# An antibody Fv against a Roseospira CdiI immunity protein

The binder covers a largely helical surface of a CdiI immunity protein domain-containing protein from Roseospira, where histidine and tyrosine rings lie among acidic residues and arginines. All structures and binding outcomes here come from computation, and none has been measured.

Target sequence: MAAFPHLDQLFGGYLHQDFDAVHGSFEEAVADFARTDPSRVEPLRQEMTRFLAHYGADADAEYTRRYGGDIALAAPDETAAALFGEIDALLVAAR

Starting Fv: VH: QVQLQQSGAELVRPGTSVKISCKASGYTFTDYFMGWVKQRPGHGLEWIGDILPRSGRTNYNEKFKGKATLTADTSSSTAYMQLSSLTSEDSAVYFCATGDFGLDYWGQGTTLTVSS VL: DIQMTQSSSSFSVSLGDRTTITCKASEDIFSNLAWFQQKPGNAPRLLISGASILQTGVPSRFSGSGSGKDYTLSITSLQTEDVATYYCQQDLTLPLTFGGGTKLEIK

Predicted structure:
Amino acid sequence: MAAFPHLDQLFGGYLHQDFDAVHGSFEEAVADFARTDPSRVEPLRQEMTRFLAHYGADADAEYTRRYGGDIALAAPDETAAALFGEIDALLVAAR
Amino acid sequence: QVQLQQSGAELVRPGTSVKISCKASGYTFTDYFMGWVKQRPGHGLEWIGDILPRSGRTNYNEKFKGKATLTADTSSSTAYMQLSSLTSEDSAVYFCATGDFGLDYWGQGTTLTVSS
Amino acid sequence: DIQMTQSSSSFSVSLGDRTTITCKASEDIFSNLAWFQQKPGNAPRLLISGASILQTGVPSRFSGSGSGKDYTLSITSLQTEDVATYYCQQDLTLPLTFGGGTKLEIK
Repeated sequence: MAAFPHLDQLFGGYLHQDFDAVHGSFEEAVADFARTDPSRVEPLRQEMTRFLAHYGADADAEYTRRYGGDIALAAPDETAAALFGEIDALLVAAR
Repeated sequence: QVQLQQSGAELVRPGTSVKISCKASGYTFTDYFMGWVKQRPGHGLEWIGDILPRSGRTNYNEKFKGKATLTADTSSSTAYMQLSSLTSEDSAVYFCATGDFGLDYWGQGTTLTVSS
Repeated sequence: DIQMTQSSSSFSVSLGDRTTITCKASEDIFSNLAWFQQKPGNAPRLLISGASILQTGVPSRFSGSGSGKDYTLSITSLQTEDVATYYCQQDLTLPLTFGGGTKLEIK
């Protein structure tokens, strides 16, 4: 539970399965996460790096196990690395 | 309630191999990395590597590549570490420990003595 | 590899006093730091994760702080059961690495 607390906050509170109704878009949900508490942006970015490095080829399966009920990797070429890359770019833009 | 039970102390000769076991209970064995840590007097704690039992994925500290081989048997909830080509430098206490990325719960330790 | 340095190898401290143990990382670890306690003959015990998150069952006299490269474990009102060796450990990158340990002794 404690290994990725900021990923858990992001997906549990902002990118949950109803994020469109609450935040309007994926992009705005990420921006709202950053805006609400900017001090958690860098920890989240480091968690995404750590997750991908540690799980390697298992990253997509582990992402799905933890967060697939919130945001699924729907397309065959959609990966946790690509999704985290999009989130990272949005976090940097919101700085 | 998380318990990690390690196999007993080993006394072995240089140049041989040994396999240390770590039997897990009280949690979902397949969901968490099982890590291994070496402790020698005066050398502190060294992370050897870990294994994710669900997939068999391993991560090794470069210092221990070729020395340690990590495996897991999901049917028995048991992780293993094999140490090969043993030398006196391999004499240590070895711990298994589990957690996502941290080392949250630890086994009791297995003492390995490599003696001519 | 990220190196973790604990500059003091041992202290002597009086019962009831406050003490601090320091740990320095060779690069920014963004609070990806754990503290372990080890008593002779036992396995290490996780006290603190995320630099400051106290683990269940750990007495509230333990606390962690710090950021960047510099981290501190504090023990207020030292008790006899706190005599141990304390290790910091970074969990940002592989290989996971530990500090050299700080042994706490009673005066």

Numbering is sequential along each chain and follows no antibody scheme. Heavy-chain and light-chain residues belong to the binder. Each mutant is made from the best design so far and compared with it.

## The loops around target His54 and Arg65

Heavy-chain F33Y + N59T is predicted to impair binding severely. In the starting design, heavy-chain Phe33 rests on target His54 and Tyr55, while heavy-chain Asn59 hydrogen-bonds to the His54 backbone. The mutant cannot be placed reliably, so its contacts are unknown. Either the added hydroxyl or the shorter, branched threonine could be responsible.

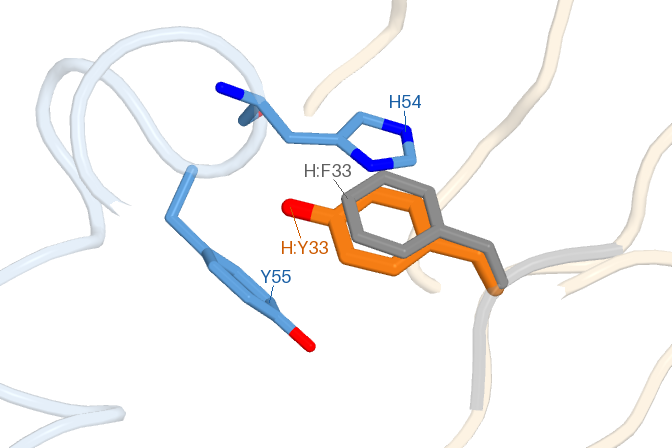
Heavy-chain F33Y, overlaid on the earlier pose beside target His54 and Tyr55, with the old side chain gray, the new one orange and target residues blue. Throughout, dashed lines are the polar contacts of just the one model drawn; the text counts only contacts that most of the models share.

Heavy-chain S55D is computed to be strongly unfavorable, again with no trustworthy pose. The serine hydrogen-bonds to target Asp58, and an aspartate probably turns that pairing into repulsion between two carboxylates.

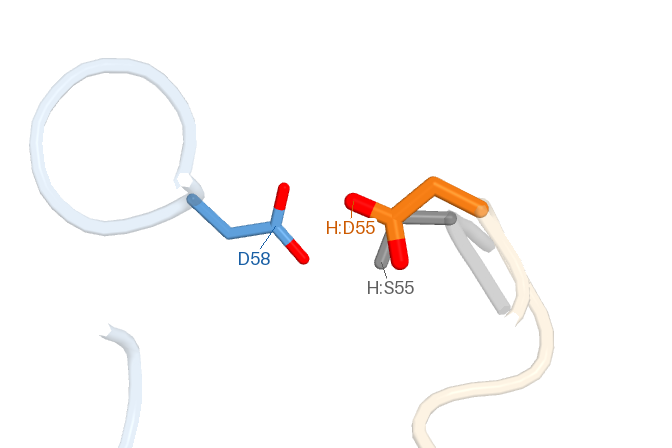
Heavy-chain S55D, overlaid on the earlier pose, with target Asp58.

With heavy-chain D31G + light-chain L92D, the Fv is predicted to bind far more weakly, and its placement is uncertain. Glycine removes the aspartate's salt bridge to target Arg65, while the other mutation puts a charge where leucine grazes target Gln46 and Arg50. Their effects cannot be separated.

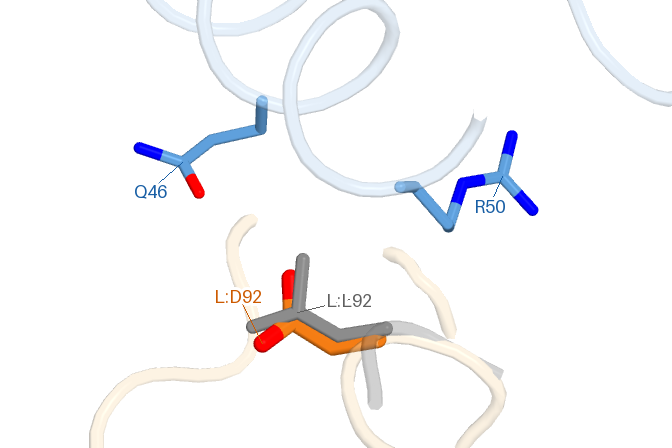
Light-chain L92D, overlaid on the earlier pose, with target Gln46 and Arg50.

## CDR-H3 and the light-chain face

Heavy-chain G99E + light-chain F30Y is predicted to improve binding. The glutamate brushes target His54, where glycine had no lasting contact. The tyrosine keeps phenylalanine's packing on target Glu42 and Gln46 and adds Pro43. Elsewhere, heavy-chain Arg57 gains a hydrogen bond to the target Ala53 backbone but stops packing on Asp58, and light-chain Asp91 loses its salt bridge to target Arg50. Neither mutation can be credited alone, and both are carried forward.

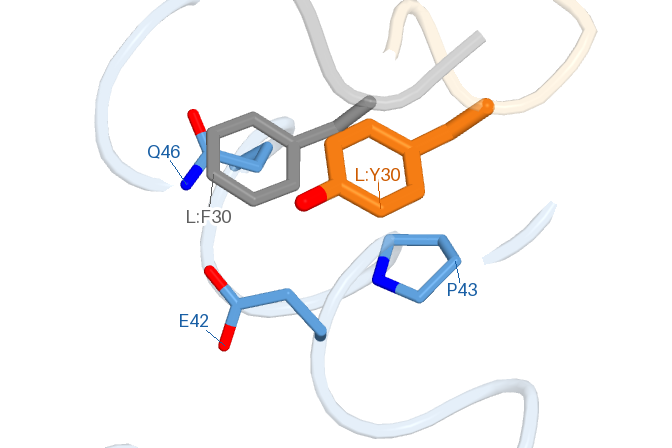
Light-chain F30Y with target Glu42, Pro43 and Gln46.

Light-chain D91K is computed to be unfavorable. The backbone at this position hydrogen-bonds to target Arg50, and with lysine only a glancing contact remains. A positive charge is probably a poor neighbor for the arginine.

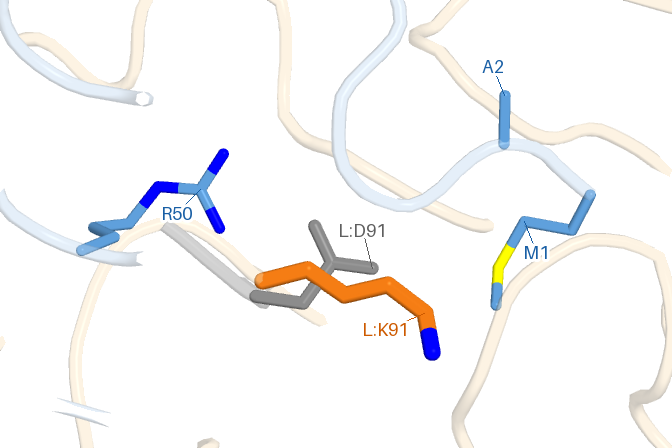
Light-chain D91K with target Met1, Ala2 and Arg50.

Predicted binding also weakens with heavy-chain E99P. The glutamate's faint contact with target His54 disappears, though that seems too little to explain the result. Proline may also constrain the base of CDR-H3.

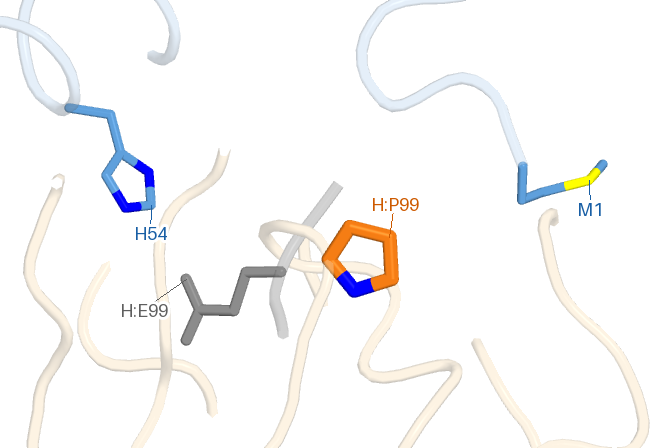
Heavy-chain E99P with target Met1 and His54.

Light-chain S49T leaves predicted binding essentially unchanged. Neither side chain at this framework position engages the target consistently, and serine stays.

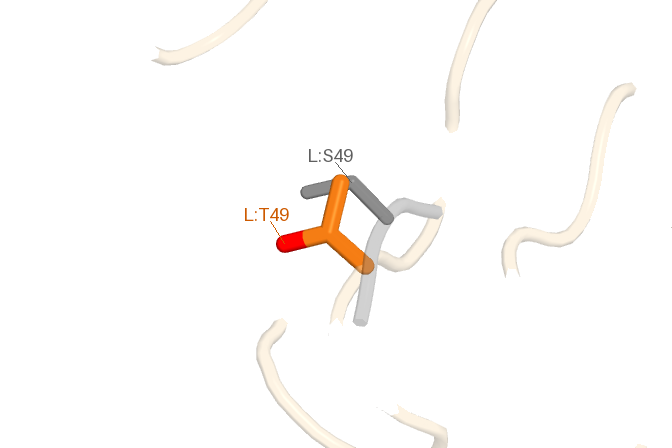
Light-chain S49T, with no target residue near enough to draw.

Light-chain N32L is predicted to improve binding greatly and joins the best design so far. Asparagine only skims target Arg50, whereas leucine packs against Pro43 and Glu47, plausibly because it suits the proline ring and the nonpolar part of the glutamate. Contacts also appear farther away: heavy-chain Tyr32 meets target Arg65, heavy-chain Val37 meets target Met1, and heavy-chain Glu99 meets target Ala2. The benefit may therefore include a better seating of the target's N-terminus between the two chains.

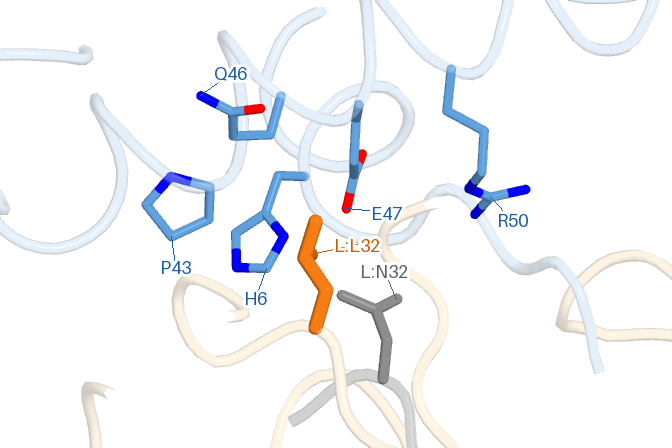
Light-chain N32L with target His6, Pro43, Gln46, Glu47 and Arg50.

## The target's N-terminus and the surrounding loops

Light-chain D91E is predicted to impair binding. In the best design so far, the aspartate packs on target Ala2 and hydrogen-bonds to the backbone of Ala2 and Ala3. Glutamate retains only the bond from its own backbone to target Arg50, and heavy-chain Asp100 and light-chain Phe98 lose contacts with target Met1. With the charge unchanged, the extra length is the likely problem.

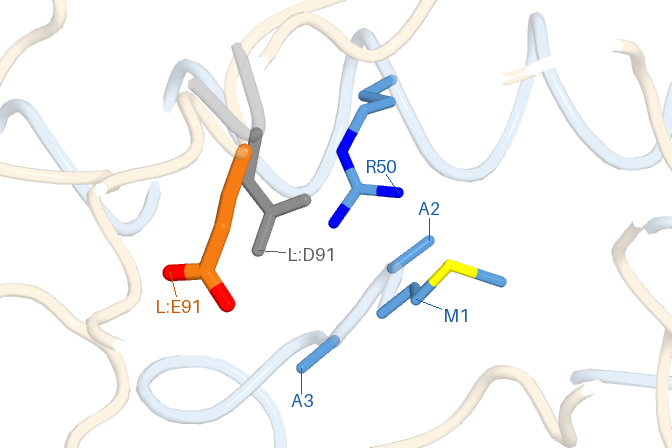
Light-chain D91E with target Met1, Ala2, Ala3 and Arg50.

Heavy-chain D100E is likewise computed to be unfavorable. The aspartate, although close to the like charge of target Glu62, forms a salt bridge with Arg66 and a backbone-to-backbone hydrogen bond with Met1. Glutamate makes neither and only grazes the target's first three residues. The salt bridge from heavy-chain Asp31 to target Arg65 goes too, suggesting that the longer side chain unsettles its neighbors.

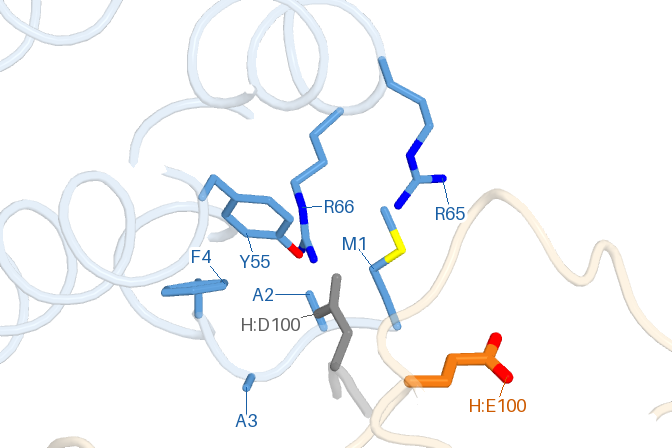
Heavy-chain D100E with target Met1, Ala2, Ala3, Phe4, Arg65 and Arg66.

The heavy-chain Y32D + light-chain L94S mutant is predicted to bind much more weakly. Tyrosine's packing on target Arg65 and leucine's on target His54 both vanish, and the small polar replacements find no stable partners. Light-chain Asp91 regains its salt bridge to target Arg50, but the heavy chain loses its bridge to Arg65 and contacts with Met1. This pair alone cannot show which mutation matters more.

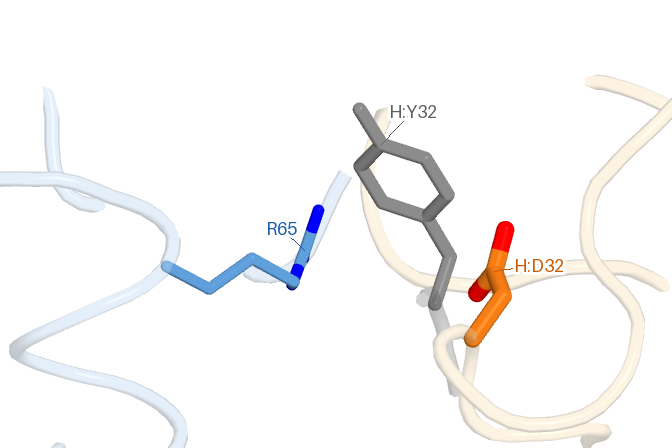
Heavy-chain Y32D from the double mutant, with target Arg65.

Light-chain D91G carries a large predicted penalty. The backbone bond to target Arg50 survives, but glycine has no side chain to hold Ala2 and Ala3. Heavy-chain Glu99 and light-chain Leu96 also let go of target Ala2, so the aspartate appears to help organize this pocket.

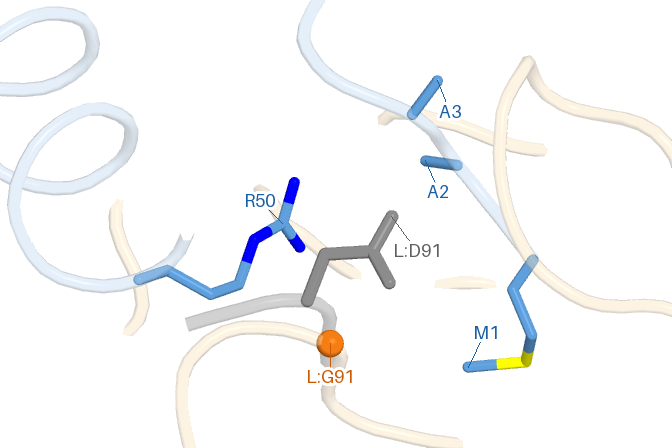
Light-chain D91G with target Met1, Ala2, Ala3 and Arg50.

On its own, heavy-chain Y32D is computed to be strongly unfavorable. A ring lying on target Arg65 gives way to a carboxylate near target Glu62, and several contacts with Met1 and Ala2 are lost. Lost packing, perhaps with charge repulsion, is the probable cause. This mutation could account for the double mutant's outcome, leaving the cost of light-chain L94S unknown.

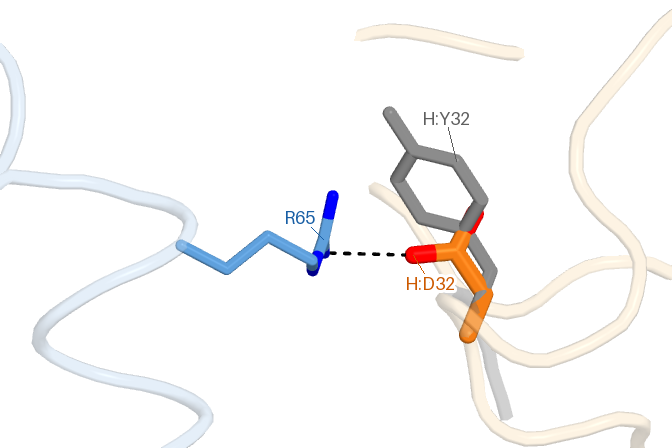
Heavy-chain Y32D as a single mutation, with target Arg65.

Light-chain D91S is predicted to impair binding. Serine keeps the backbone bond to target Arg50 but does not reproduce the bonds to Ala2 and Ala3, and heavy-chain packing on target Met1, Ala2 and Arg65 is reduced. Together, the substitutions here suggest that both the length and the carboxylate of aspartate matter.

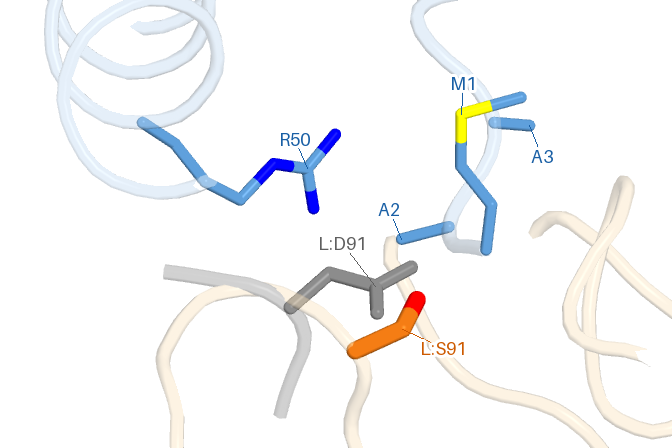
Light-chain D91S with target Met1, Ala2, Ala3 and Arg50.

With light-chain L32P, the Fv is predicted to bind more weakly. Proline gives up leucine's packing on target Pro43 and Glu47 and merely brushes Arg50, as asparagine did. The pose moves and heavy-chain contacts with target Met1 and Arg65 are lost, while light-chain Asp91 again forms a salt bridge with target Arg50. Being nonpolar seems insufficient here without leucine's reach.

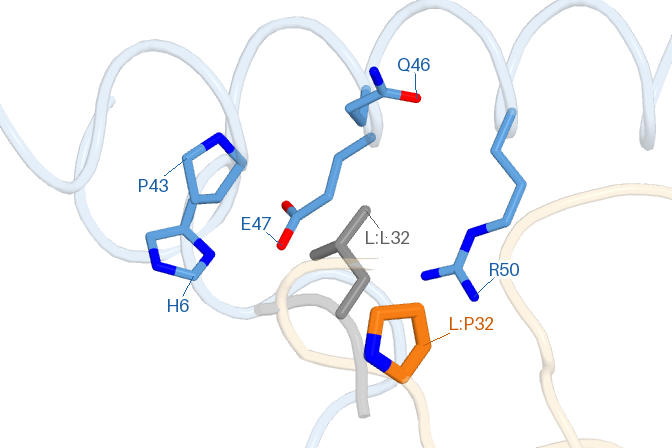
Light-chain L32P with target His6, Pro43, Gln46, Glu47 and Arg50.

## The heavy-chain loops at target Tyr55 and Ala3

Heavy-chain R57I is predicted to impair binding sharply. Arginine packs on target Tyr55 and hydrogen-bonds to the backbone of Ala53, His54 and Tyr55, where carbonyls at a helix end suit its guanidinium group. Isoleucine has no side-chain donors and makes only marginal contact with target Tyr55, Ala57 and Asp58. A new salt bridge from heavy-chain Arg54 to target Asp58 apparently does not compensate, and the bridge to Arg65 is lost.

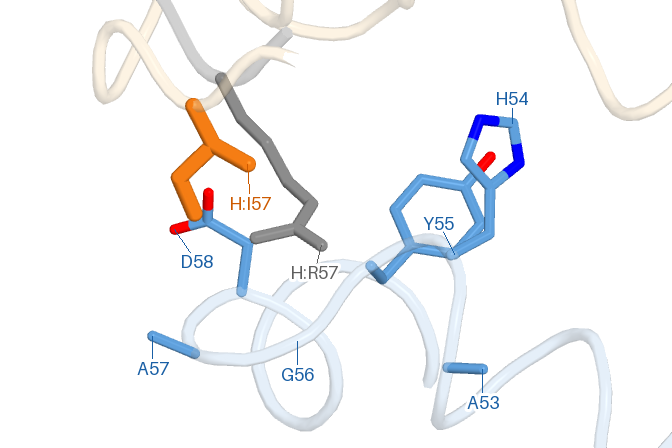
Heavy-chain R57I with target Ala53, His54, Tyr55, Gly56, Ala57 and Asp58.

Heavy-chain F101L is computed to be favorable and is kept. Phenylalanine packs on target Ala3, while leucine has no persistent target contact. Instead, heavy-chain Asp100 now packs on target Ala3 and Phe4, although some framework and light-chain contacts with Met1 and Ala2 disappear. The smaller side chain may let CDR-H3 settle differently, but the contacts do not clearly explain the gain.

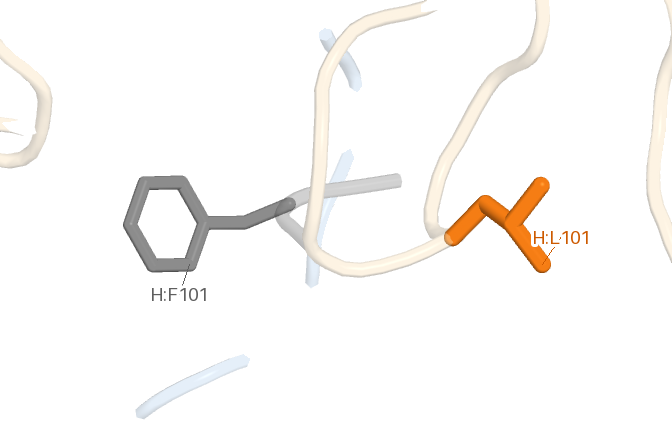
Heavy-chain F101L, with the earlier binder overlaid on the new pose and no target residue near enough to draw.

## The complete interface

The best design overall carries heavy-chain G99E + F101L and light-chain F30Y + N32L. It is predicted to bind far more tightly than the starting Fv, and its interface is modelled with confidence.

Final Fv: VH: QVQLQQSGAELVRPGTSVKISCKASGYTFTDYFMGWVKQRPGHGLEWIGDILPRSGRTNYNEKFKGKATLTADTSSSTAYMQLSSLTSEDSAVYFCATEDLGLDYWGQGTTLTVSS VL: DIQMTQSSSSFSVSLGDRTTITCKASEDIYSLLAWFQQKPGNAPRLLISGASILQTGVPSRFSGSGSGKDYTLSITSLQTEDVATYYCQQDLTLPLTFGGGTKLEIK

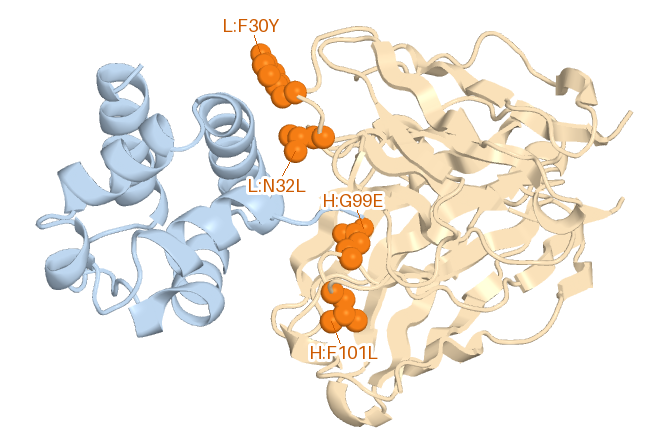
The final complex, with the target pale blue, the binder pale orange and side chains that differ from the start as orange spheres.

Around target His54 and Tyr55, the predictions favor heavy-chain Arg57 bonding to the backbone, with neutral heavy-chain Ser55 facing target Asp58. Heavy-chain Phe33 and Asn59 and light-chain Leu94 also contact this patch, though none is tested alone. Toward target Arg65 and Arg66, the favored design has an aromatic ring at heavy-chain 32 and salt bridges from heavy-chain Asp31 and Asp100.

At the target's N-terminus, the predictions favor aspartate at both light-chain 91 and heavy-chain 100, with glutamate over proline at heavy-chain 99 and leucine over phenylalanine at heavy-chain 101. Over target Pro43, they favor leucine at light-chain 32, beside light-chain Tyr30.

The predictions argue against acidic side chains at heavy-chain 32 and 55, proline at light-chain 32, removing the hydrogen-bond donors at heavy-chain 57, and replacing either aspartate that holds the N-terminus, even with glutamate.